The starting design is a 66-residue minibinder modelled against a MobA-like NTP transferase domain-containing protein from Synechococcus. None of the binders here has been made or assayed, so every structure and every effect on binding is a prediction.

Target sequence: MLCGGRSRRMGRDKALLPHRHGGSLLQHACALALTTGLETVCLSSPGHGHRQHLATTPALRQVTVLEEQPPLEGPLLALGKLMTTYPGRPILLLACDLPNLTPPLLTTLATPLPPRRVRLATDGIRQQPLLASYGSGLAANLHQAVAAGVRSFRQWLPGLQVEWLRVPSTALVNLNNPQDLAATHDDNHP

Starting binder: QKFILFGISRGRRDSSTTEEEAERAKKLFEKFVDKDPKLSKKEKRRYKRMLRRHARRVLRRIRRAQ

Predicted structure:
């Protein structure tokens, strides 16, 4: 009971929580990503019903759902899986619990990037590795780091060439409870 | 719960299919904006103008990739 199993026994699937704009957080994030014209992939786990959930909305049926078995040990290994699955392609990581993102912000983040570079969102205080674009040539470097025991972005990113994308602090607010949805009024991302 | 990670790659899909998908996603996102109880009518109009400008930029990019 590794991926998602603990969640079923101890709490709800956060991706299915309502967004203030309507629909679930997952539906909103997928719709957002699709507005960029990029191929959109939802990395999921068996038993969460994300494929079926997205299929209920026709505009979201083109989202590819990858289900991981066995469950991946955190987001860095998830990125490694995506790099293996889509070799030679740049990857934009987007966490679904960032409800204040806009299409122009994502398209700016997805602007072409040199193969060995990372574009990482920051508000000048925090950095968000799950609101970031990873160059097409990083797979070997990441695999070598993982083989050497690296398991977090904090451990991996310091050795890389990072390009910062300054975003308002509201873009980096994670949803932790229903109150966080009500607090997202900043429209600095027109 | 764990949040779900999205991996988004630049695809080499047929451009007409990609344009249709982006247009459908824009319309879905416009419905989201219309339902937001925290946005004034003026803020909704401004957001939709931004979406239209954004959609034109995306379509130009898709067409150049052919």
């Amino acid at each position: 009971m590794l991926c998602g199993g603990r969640s079923r026994r101890m709490g709800r699937d956060k991706a299915l929580l309502p967004h203030r704009h309507g629909g679930s957080l997952l539906q909103h994030a997928c719709a957002l990503a699709l507005t960029t014209g990029l191929e959109t992939v939802c990395l999921s786990s068996p038993g969460h019903g994300h494929r079926q959930h997205l299929a209920t909305t026709p505009a979201l049926r083109q989202v590819t759902v990858l289900e991981e078995q066995p469950p991946l040990e955190g987001p860095l290994l998830a990125l490694g899986k995506l790099m293996t699955t889509y070799p030679g392609r740049p990857i934009l990581l987007l966490a679904c619990d960032l409800p204040n993102l806009t299409p122009p912000l994502l398209t700016t983040l997805a602007t072409p990037l040199p193969p060995r570079r990372v574009r990482l969102a920051t508000d000048g205080i925090r950095q968000q590795p799950l609101l970031a674009s990873y160059g097409s040539g990083l797979a070997a470097n990441l695999h070598q780091a993982v083989a050497a025991g690296v398991r977090s972005f904090r451990q991996w990113l310091p050795g890389l060439q990072v390009e910062w994308l300054r975003v308002p602090s509201t873009a980096l607010v994670n949803l932790n409870n229903p109150q966080d949805l009500a607090a997202t009024h900043d429209d600095n991302h027109p | 719960q764990k949040f779900i990670l999205f991996g988004i790659s630049r695809g080499r899909r047929d451009s007409s299919t990609t344009e249709e998908e982006a247009e459908r996603a824009k319309k879905l996102f416009e419905k989201f904006v219309d339902k937001d109880p925290k946005l004034s009518k003026k803020e909704k109009r401004r957001y939709k103008r931004m979406l239209r400008r954004h959609a034109r930029r995306v379509l130009r990019r898709i067409r150049r990739a052919q």

The binder has a short strand followed by two helices. In the starting model, the strand, I4 to I8, forms backbone hydrogen bonds with the target's strands. The first helix lays A25, L28, L29's starting counterpart F29, and F32 along the target's H28 to T35 helix and nearby loops. Binder D36, in the following loop, reaches target R20 and H21, while M50, L51 and H54 of the second helix gather around target P103 and P104.

Each mutant is compared with the baseline, the best design so far, which is initially the starting binder. Replacements always refer to the binder.

## Mutant 1: R10M/H54Q

The predicted effect of R10M/H54Q on binding is unfavorable. In the baseline, binder R10 touches target P90 and makes a backbone hydrogen bond to R89, while binder H54 rests against target P103, P104 and T107, hydrogen bonding to the last. Glutamine can hydrogen bond but lacks histidine's flat ring, which may suit the prolines. The mutant cannot be placed reliably, however, and neither replacement can be blamed alone.

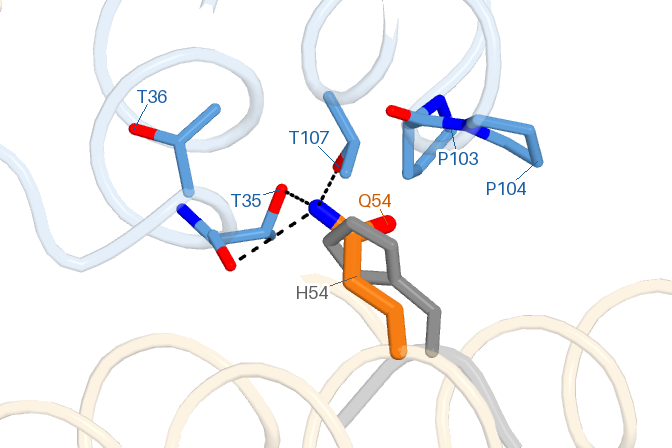
H54Q beside target T35, T36, P103, P104 and T107, with the old side chain gray, the new one orange and target residues blue. Each close-up shows one of several predicted models, with close polar atoms joined by dashes; a bond that most other predictions lack is treated as absent in the text.

## Mutant 2: I8M/F32N

I8M/F32N is predicted to weaken binding greatly. Binder I8 sits among the nonpolar target residues A33, L38 and L92, and binder F32 lies against target H21, G22 and H28. Methionine is more flexible than isoleucine, and a small polar asparagine cannot cover the surface that a phenyl ring does. Either could matter, and there is no dependable model of the new contacts.

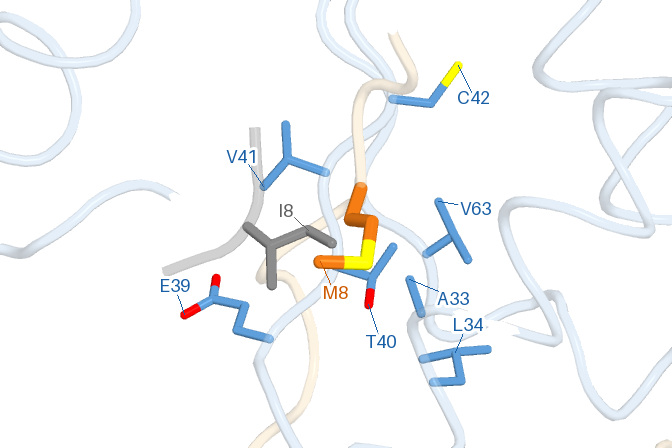
I8M, overlaid on the baseline pose, with target A33, L34, E39 to C42 and V63.

## Mutant 3: I4E

I4E should come out behind the baseline in predicted binding. Binder I4 touches target A15 and H50 and pairs its backbone with target C96. The mutant's position is uncertain, but a plausible cost is putting a charged group where it would be partly shielded from water.

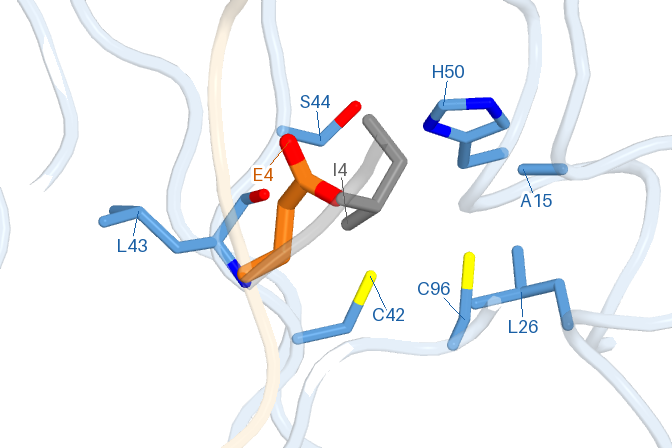
I4E, overlaid on the baseline pose, with target A15, L26, C42 to S44, H50 and C96.

## Mutant 4: I8L

With I8L, computed binding is essentially unaffected. Leucine keeps contact with target L38 and L92 but leaves A33. Neighboring contacts also lapse, including the backbone hydrogen bond from binder L5 to target L43. A similar hydrophobic side chain seems acceptable here, but it offers no advantage, so I8 stays.

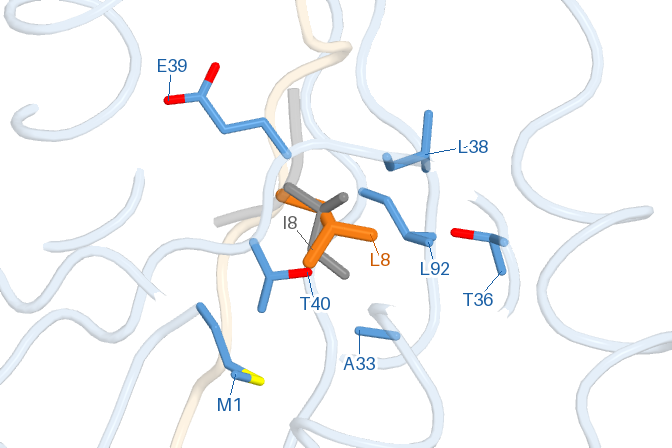
I8L among target M1, A33, T36, L38, E39, T40 and L92.

## Mutant 5: E21Q/D36E

Where E21Q/D36E is made, predicted affinity slips. In the baseline, binder E21 leans on target Q62, while binder D36 forms a salt bridge with target R20 and a hydrogen bond with H21. One replacement removes a charge, and the other moves a charge farther from the backbone. This mutant gives no trustworthy bound structure and cannot separate their effects by itself.

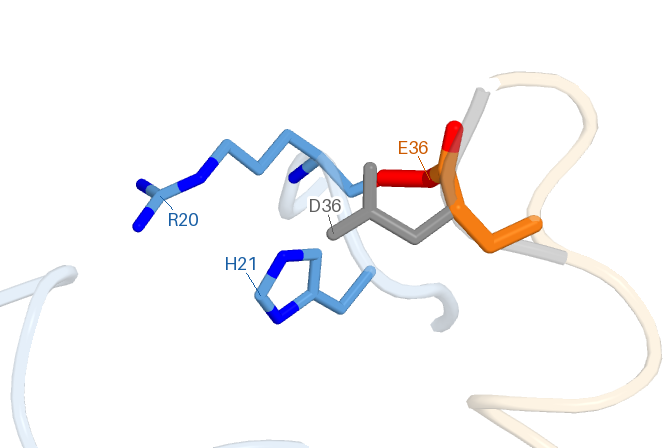
D36E with target R20 and H21.

## Mutant 6: D36E

The binder bearing D36E alone is expected to stick far worse than the baseline. Glutamate keeps the negative charge, so charge is evidently not enough. Its extra methylene may spoil the fit to target R20 and H21, although the model is too uncertain to show this. The milder loss in mutant 5 hints that E21Q offsets some of the damage.

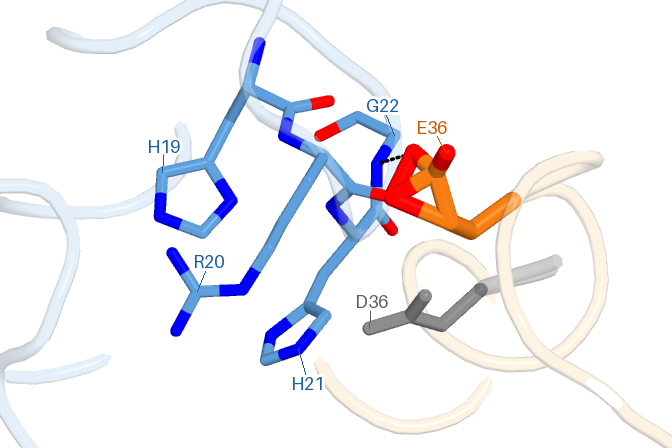
D36E beside target H19, R20, H21 and G22.

## Mutant 7: L51T

For L51T, the prediction is strongly unfavorable. Binder L51 meets the nonpolar ring of target P103. Threonine is shorter, more polar and less suited to a helix, so it could lose that contact or unsettle the binder's own fold. No reliable placement is available to distinguish these explanations.

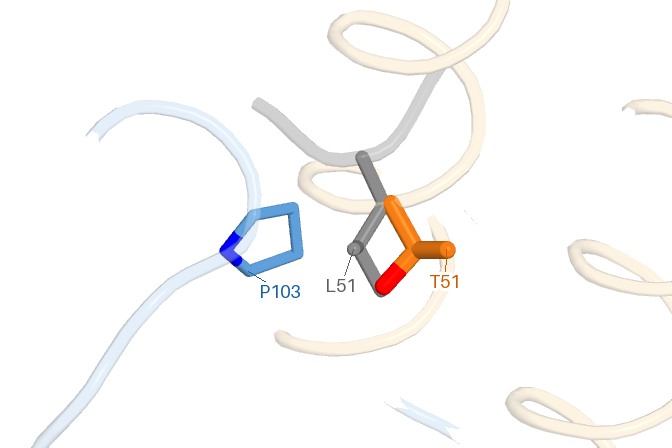
L51T next to target P103.

## Mutant 8: S9M

S9M weakens modelled binding. Binder S9, just past the strand, touches target R89 and shares a backbone hydrogen bond with target E39. Methionine could make the same backbone bond, so its bulk or lower polarity is the likelier problem, though its contacts cannot be assigned with confidence.

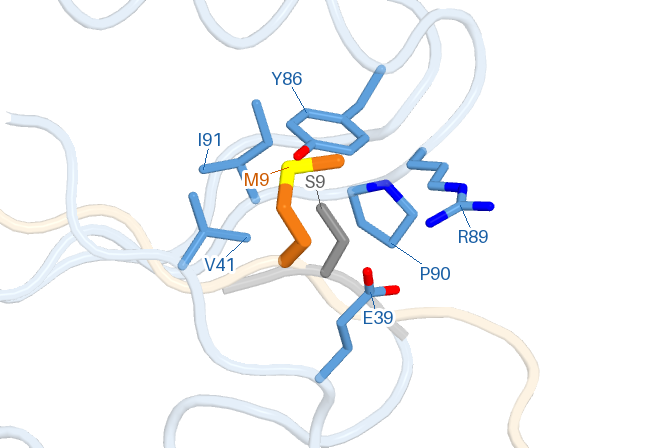
S9M with target E39, V41, Y86, R89, P90 and I91.

## Mutant 9: D36N

D36N is expected to fall behind the baseline. Asparagine has nearly the shape of aspartate but no charge for a salt bridge with target R20. Its placement is unresolved, but taken with D36E, the result suggests that this position needs both a short reach and a negative charge.

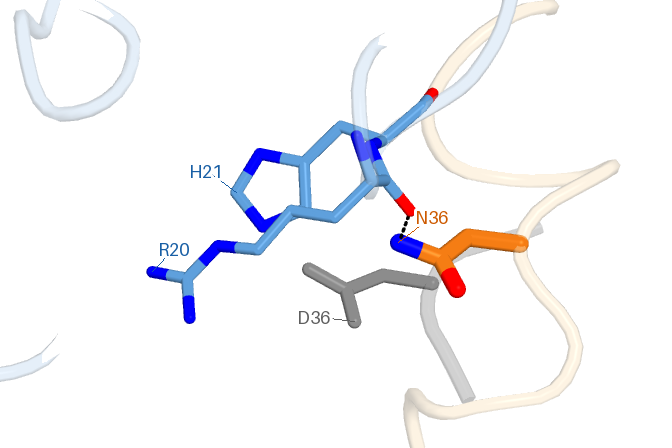
D36N with target R20 and H21.

## Mutant 10: F29L

With F29L, predicted binding improves. Leucine retains the contacts with target H28, A31 and L32 and gives up P103. Nearby, binder A22 gains target T35, binder A25 gains target A31, and binder F32 gains target G23, while a few other contacts drop away. The smaller side chain may let the first helix settle more snugly. This mutant becomes the baseline.

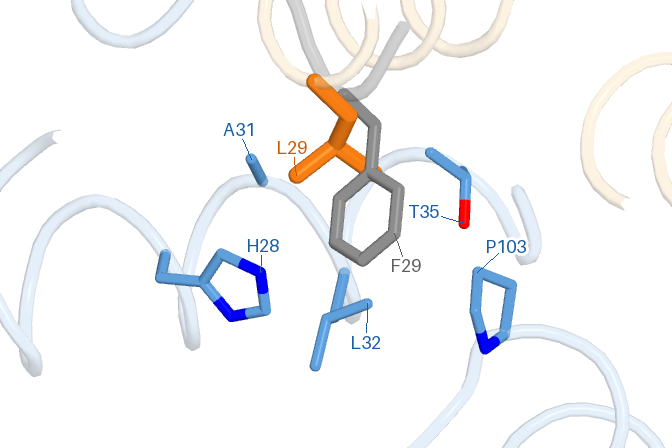
F29L among target H28, A31, L32, T35 and P103.

## Mutant 11: I4K/L28T

Computed affinity drops when I4K/L28T is made. In the current baseline, binder I4 only grazes the target, whereas lysine reaches target A95 and L130 and forms a salt bridge with D97. Binder L28 nestles against target T57, A59 and L60, but threonine merely brushes the first two. Losing that packing may outweigh the new salt bridge, although neither replacement is examined alone.

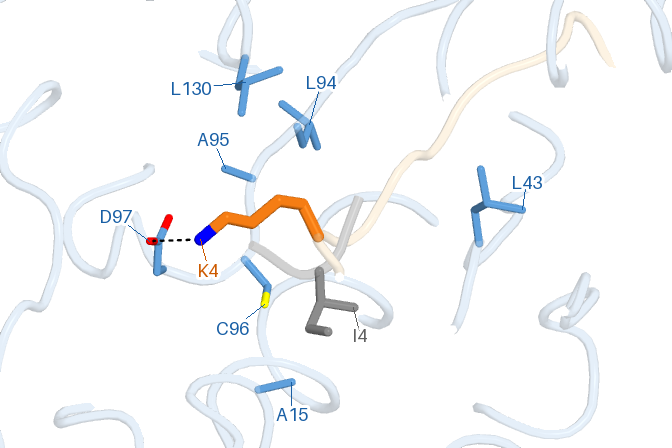
I4K with target A15, L43, L94 to D97 and L130.

## Mutant 12: A22L/R24V

The binder carrying A22L/R24V is predicted to hold the target less well than the baseline. Leucine touches target T35 as alanine does, and valine makes firmer contact with target A59 than arginine does. However, binder A25 loses target A31 and T35, and binder H54 loses a hydrogen bond to target T35. One or both replacements may shift how the helix sits.

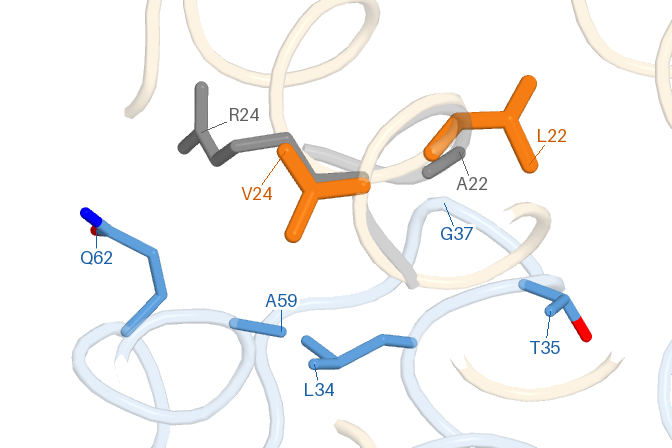
A22L/R24V beside target L34, T35, G37, A59 and Q62.

## Mutant 13: E21A/K26T

E21A/K26T should come out ahead of the baseline in predicted binding. Local contacts explain little, since position 21 still touches target Q62 and position 26 still skims target T35. Elsewhere, binder D36 regains packing against target H21, and binder H54 trades its hydrogen bond to target T35 for one to the backbone of P103. Alanine's preference for helices may help, but the credit belongs to the pair, and both enter the baseline.

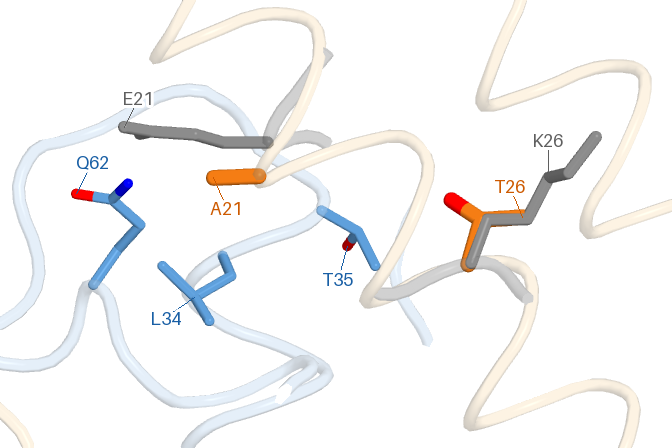
E21A/K26T with target L34, T35 and Q62.

## Mutant 14: A22V

Modelled binding improves with A22V. Valine meets target T35, as alanine does, and no new contact appears. Some even vanish, including that of binder V58 with target T36. Valine may simply fill the space beside target T35 better. The leucine of mutant 12 could be too large, though R24V clouds that comparison. A22V is carried forward.

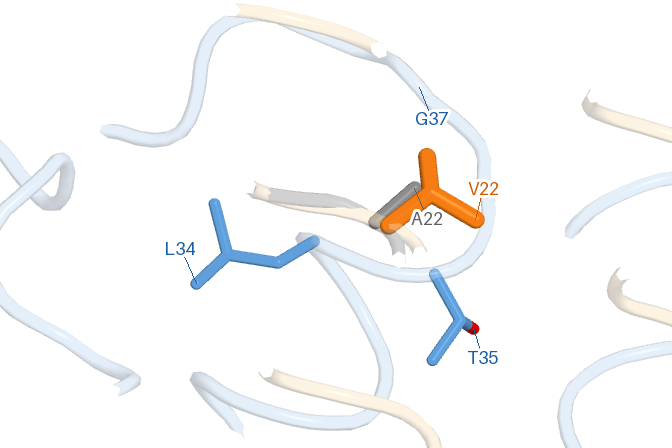
A22V beside target L34, T35 and G37.

## Mutant 15: F3Y/R13K

Where F3Y/R13K is made, predicted affinity is about preserved. Either aromatic residue at position 3 makes only glancing contact. Binder R13 has a salt bridge to target E39 and a hydrogen bond to T64, whereas lysine finds no lasting partner. Those polar contacts may contribute little, unless F3Y compensates. The baseline is unchanged.

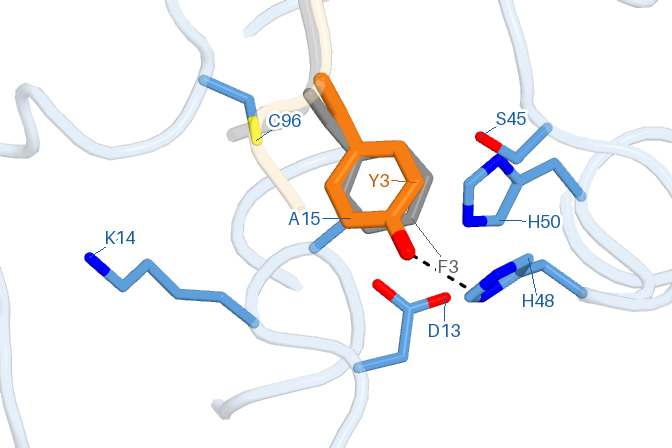
F3Y with target D13, K14, A15, S45, H48, H50 and C96.

## Mutant 16: T18L

The binder bearing T18L is expected to stick about as well as the baseline. Threonine rests on target G37, while leucine only brushes target G37, L38 and Q62. The binder's strand gains contacts, but its D36 loses the hydrogen bond to target H21. This target loop seems to offer no pocket for a larger hydrophobic group, and T18 stays.

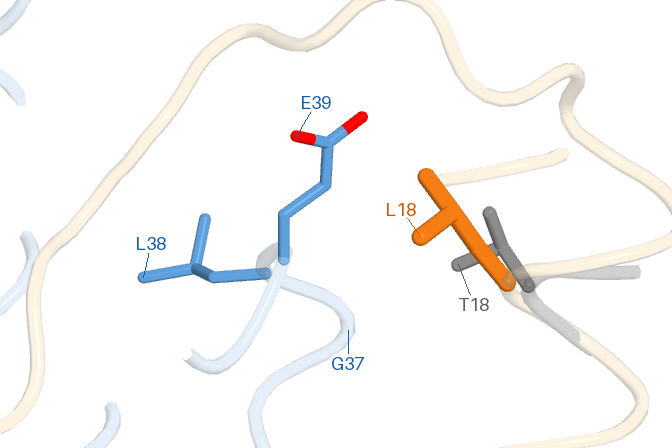
T18L near target G37, L38 and E39.

## Mutant 17: R24S

The computed verdict on R24S is neutral. Serine keeps the contact with target A59 and removes a positive charge close to target R61. That repulsion may be weak at an exposed site, or its relief may be offset by serine's poorer fit in a helix. The replacement is not kept.

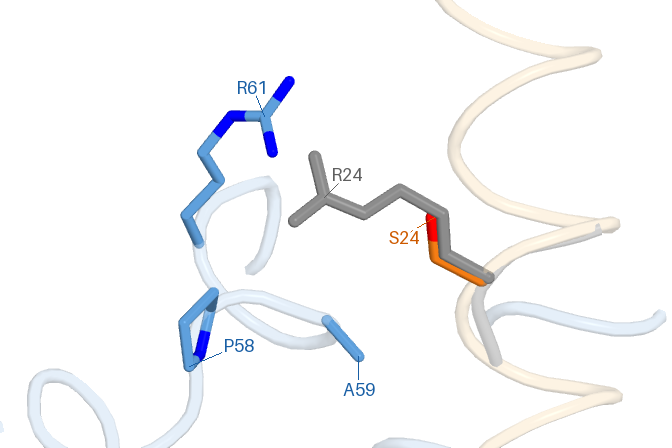
R24S beside target P58, A59 and R61.

## Mutant 18: K2R

K2R leaves predicted binding roughly unchanged. Lysine has no stable partner, whereas arginine touches target L130 and forms a salt bridge with D97. The cost of ordering a flexible chain end may cancel the benefit, and K2 stays.

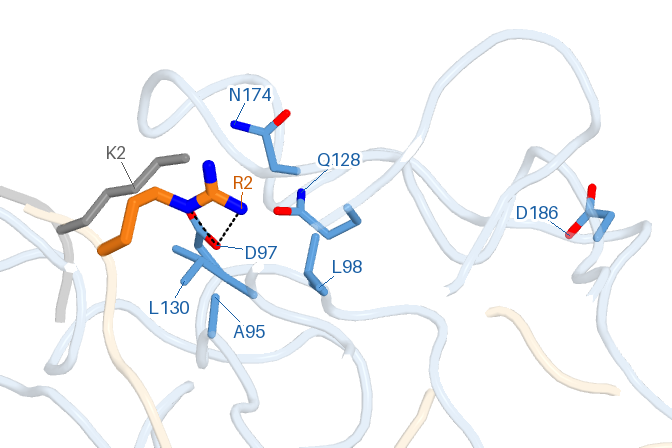
K2R with target A95, D97, L98, Q128, L130, N174 and D186.

## The final design

The best design of the series is mutant 14, which carries E21A/A22V/K26T/F29L. Its interface is modelled with confidence, and it is predicted to bind far better than the starting design.

Final binder: QKFILFGISRGRRDSSTTEEAVERATKLLEKFVDKDPKLSKKEKRRYKRMLRRHARRVLRRIRRAQ

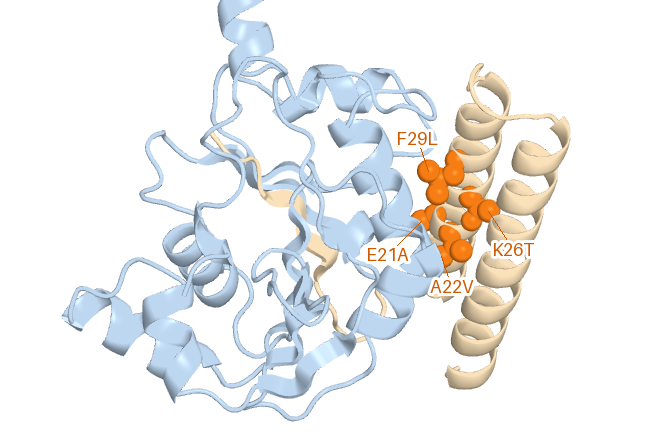
The final complex, with the target pale blue, the binder pale orange and the side chains that differ from the start as orange spheres.

The predictions favor an interface carried mainly by the binder's helices. On the first, they prefer small to medium nonpolar side chains: V22 against target T35, A25 against target A31 and L34, and leucine over phenylalanine at 29 against target H28, A31 and L32. Binder A21 and T26 are favored as a pair. Binder L28, facing target T57, A59 and L60, and the aromatic F32, beside target H21 and H28, look worth keeping, though the evidence comes from double replacements.

Beyond that helix, the predictions favor aspartate at 36 beside target R20 and H21, leucine at 51 against target P103, and, less certainly, histidine at 54 near target T107. They argue against lengthening or neutralizing binder D36, and against threonine at 51, glutamate at 4 or methionine at 9. The binder's strand changes contacts between models but appears best left hydrophobic, and adding salt bridges near the N-terminus brings no evident gain in predicted binding.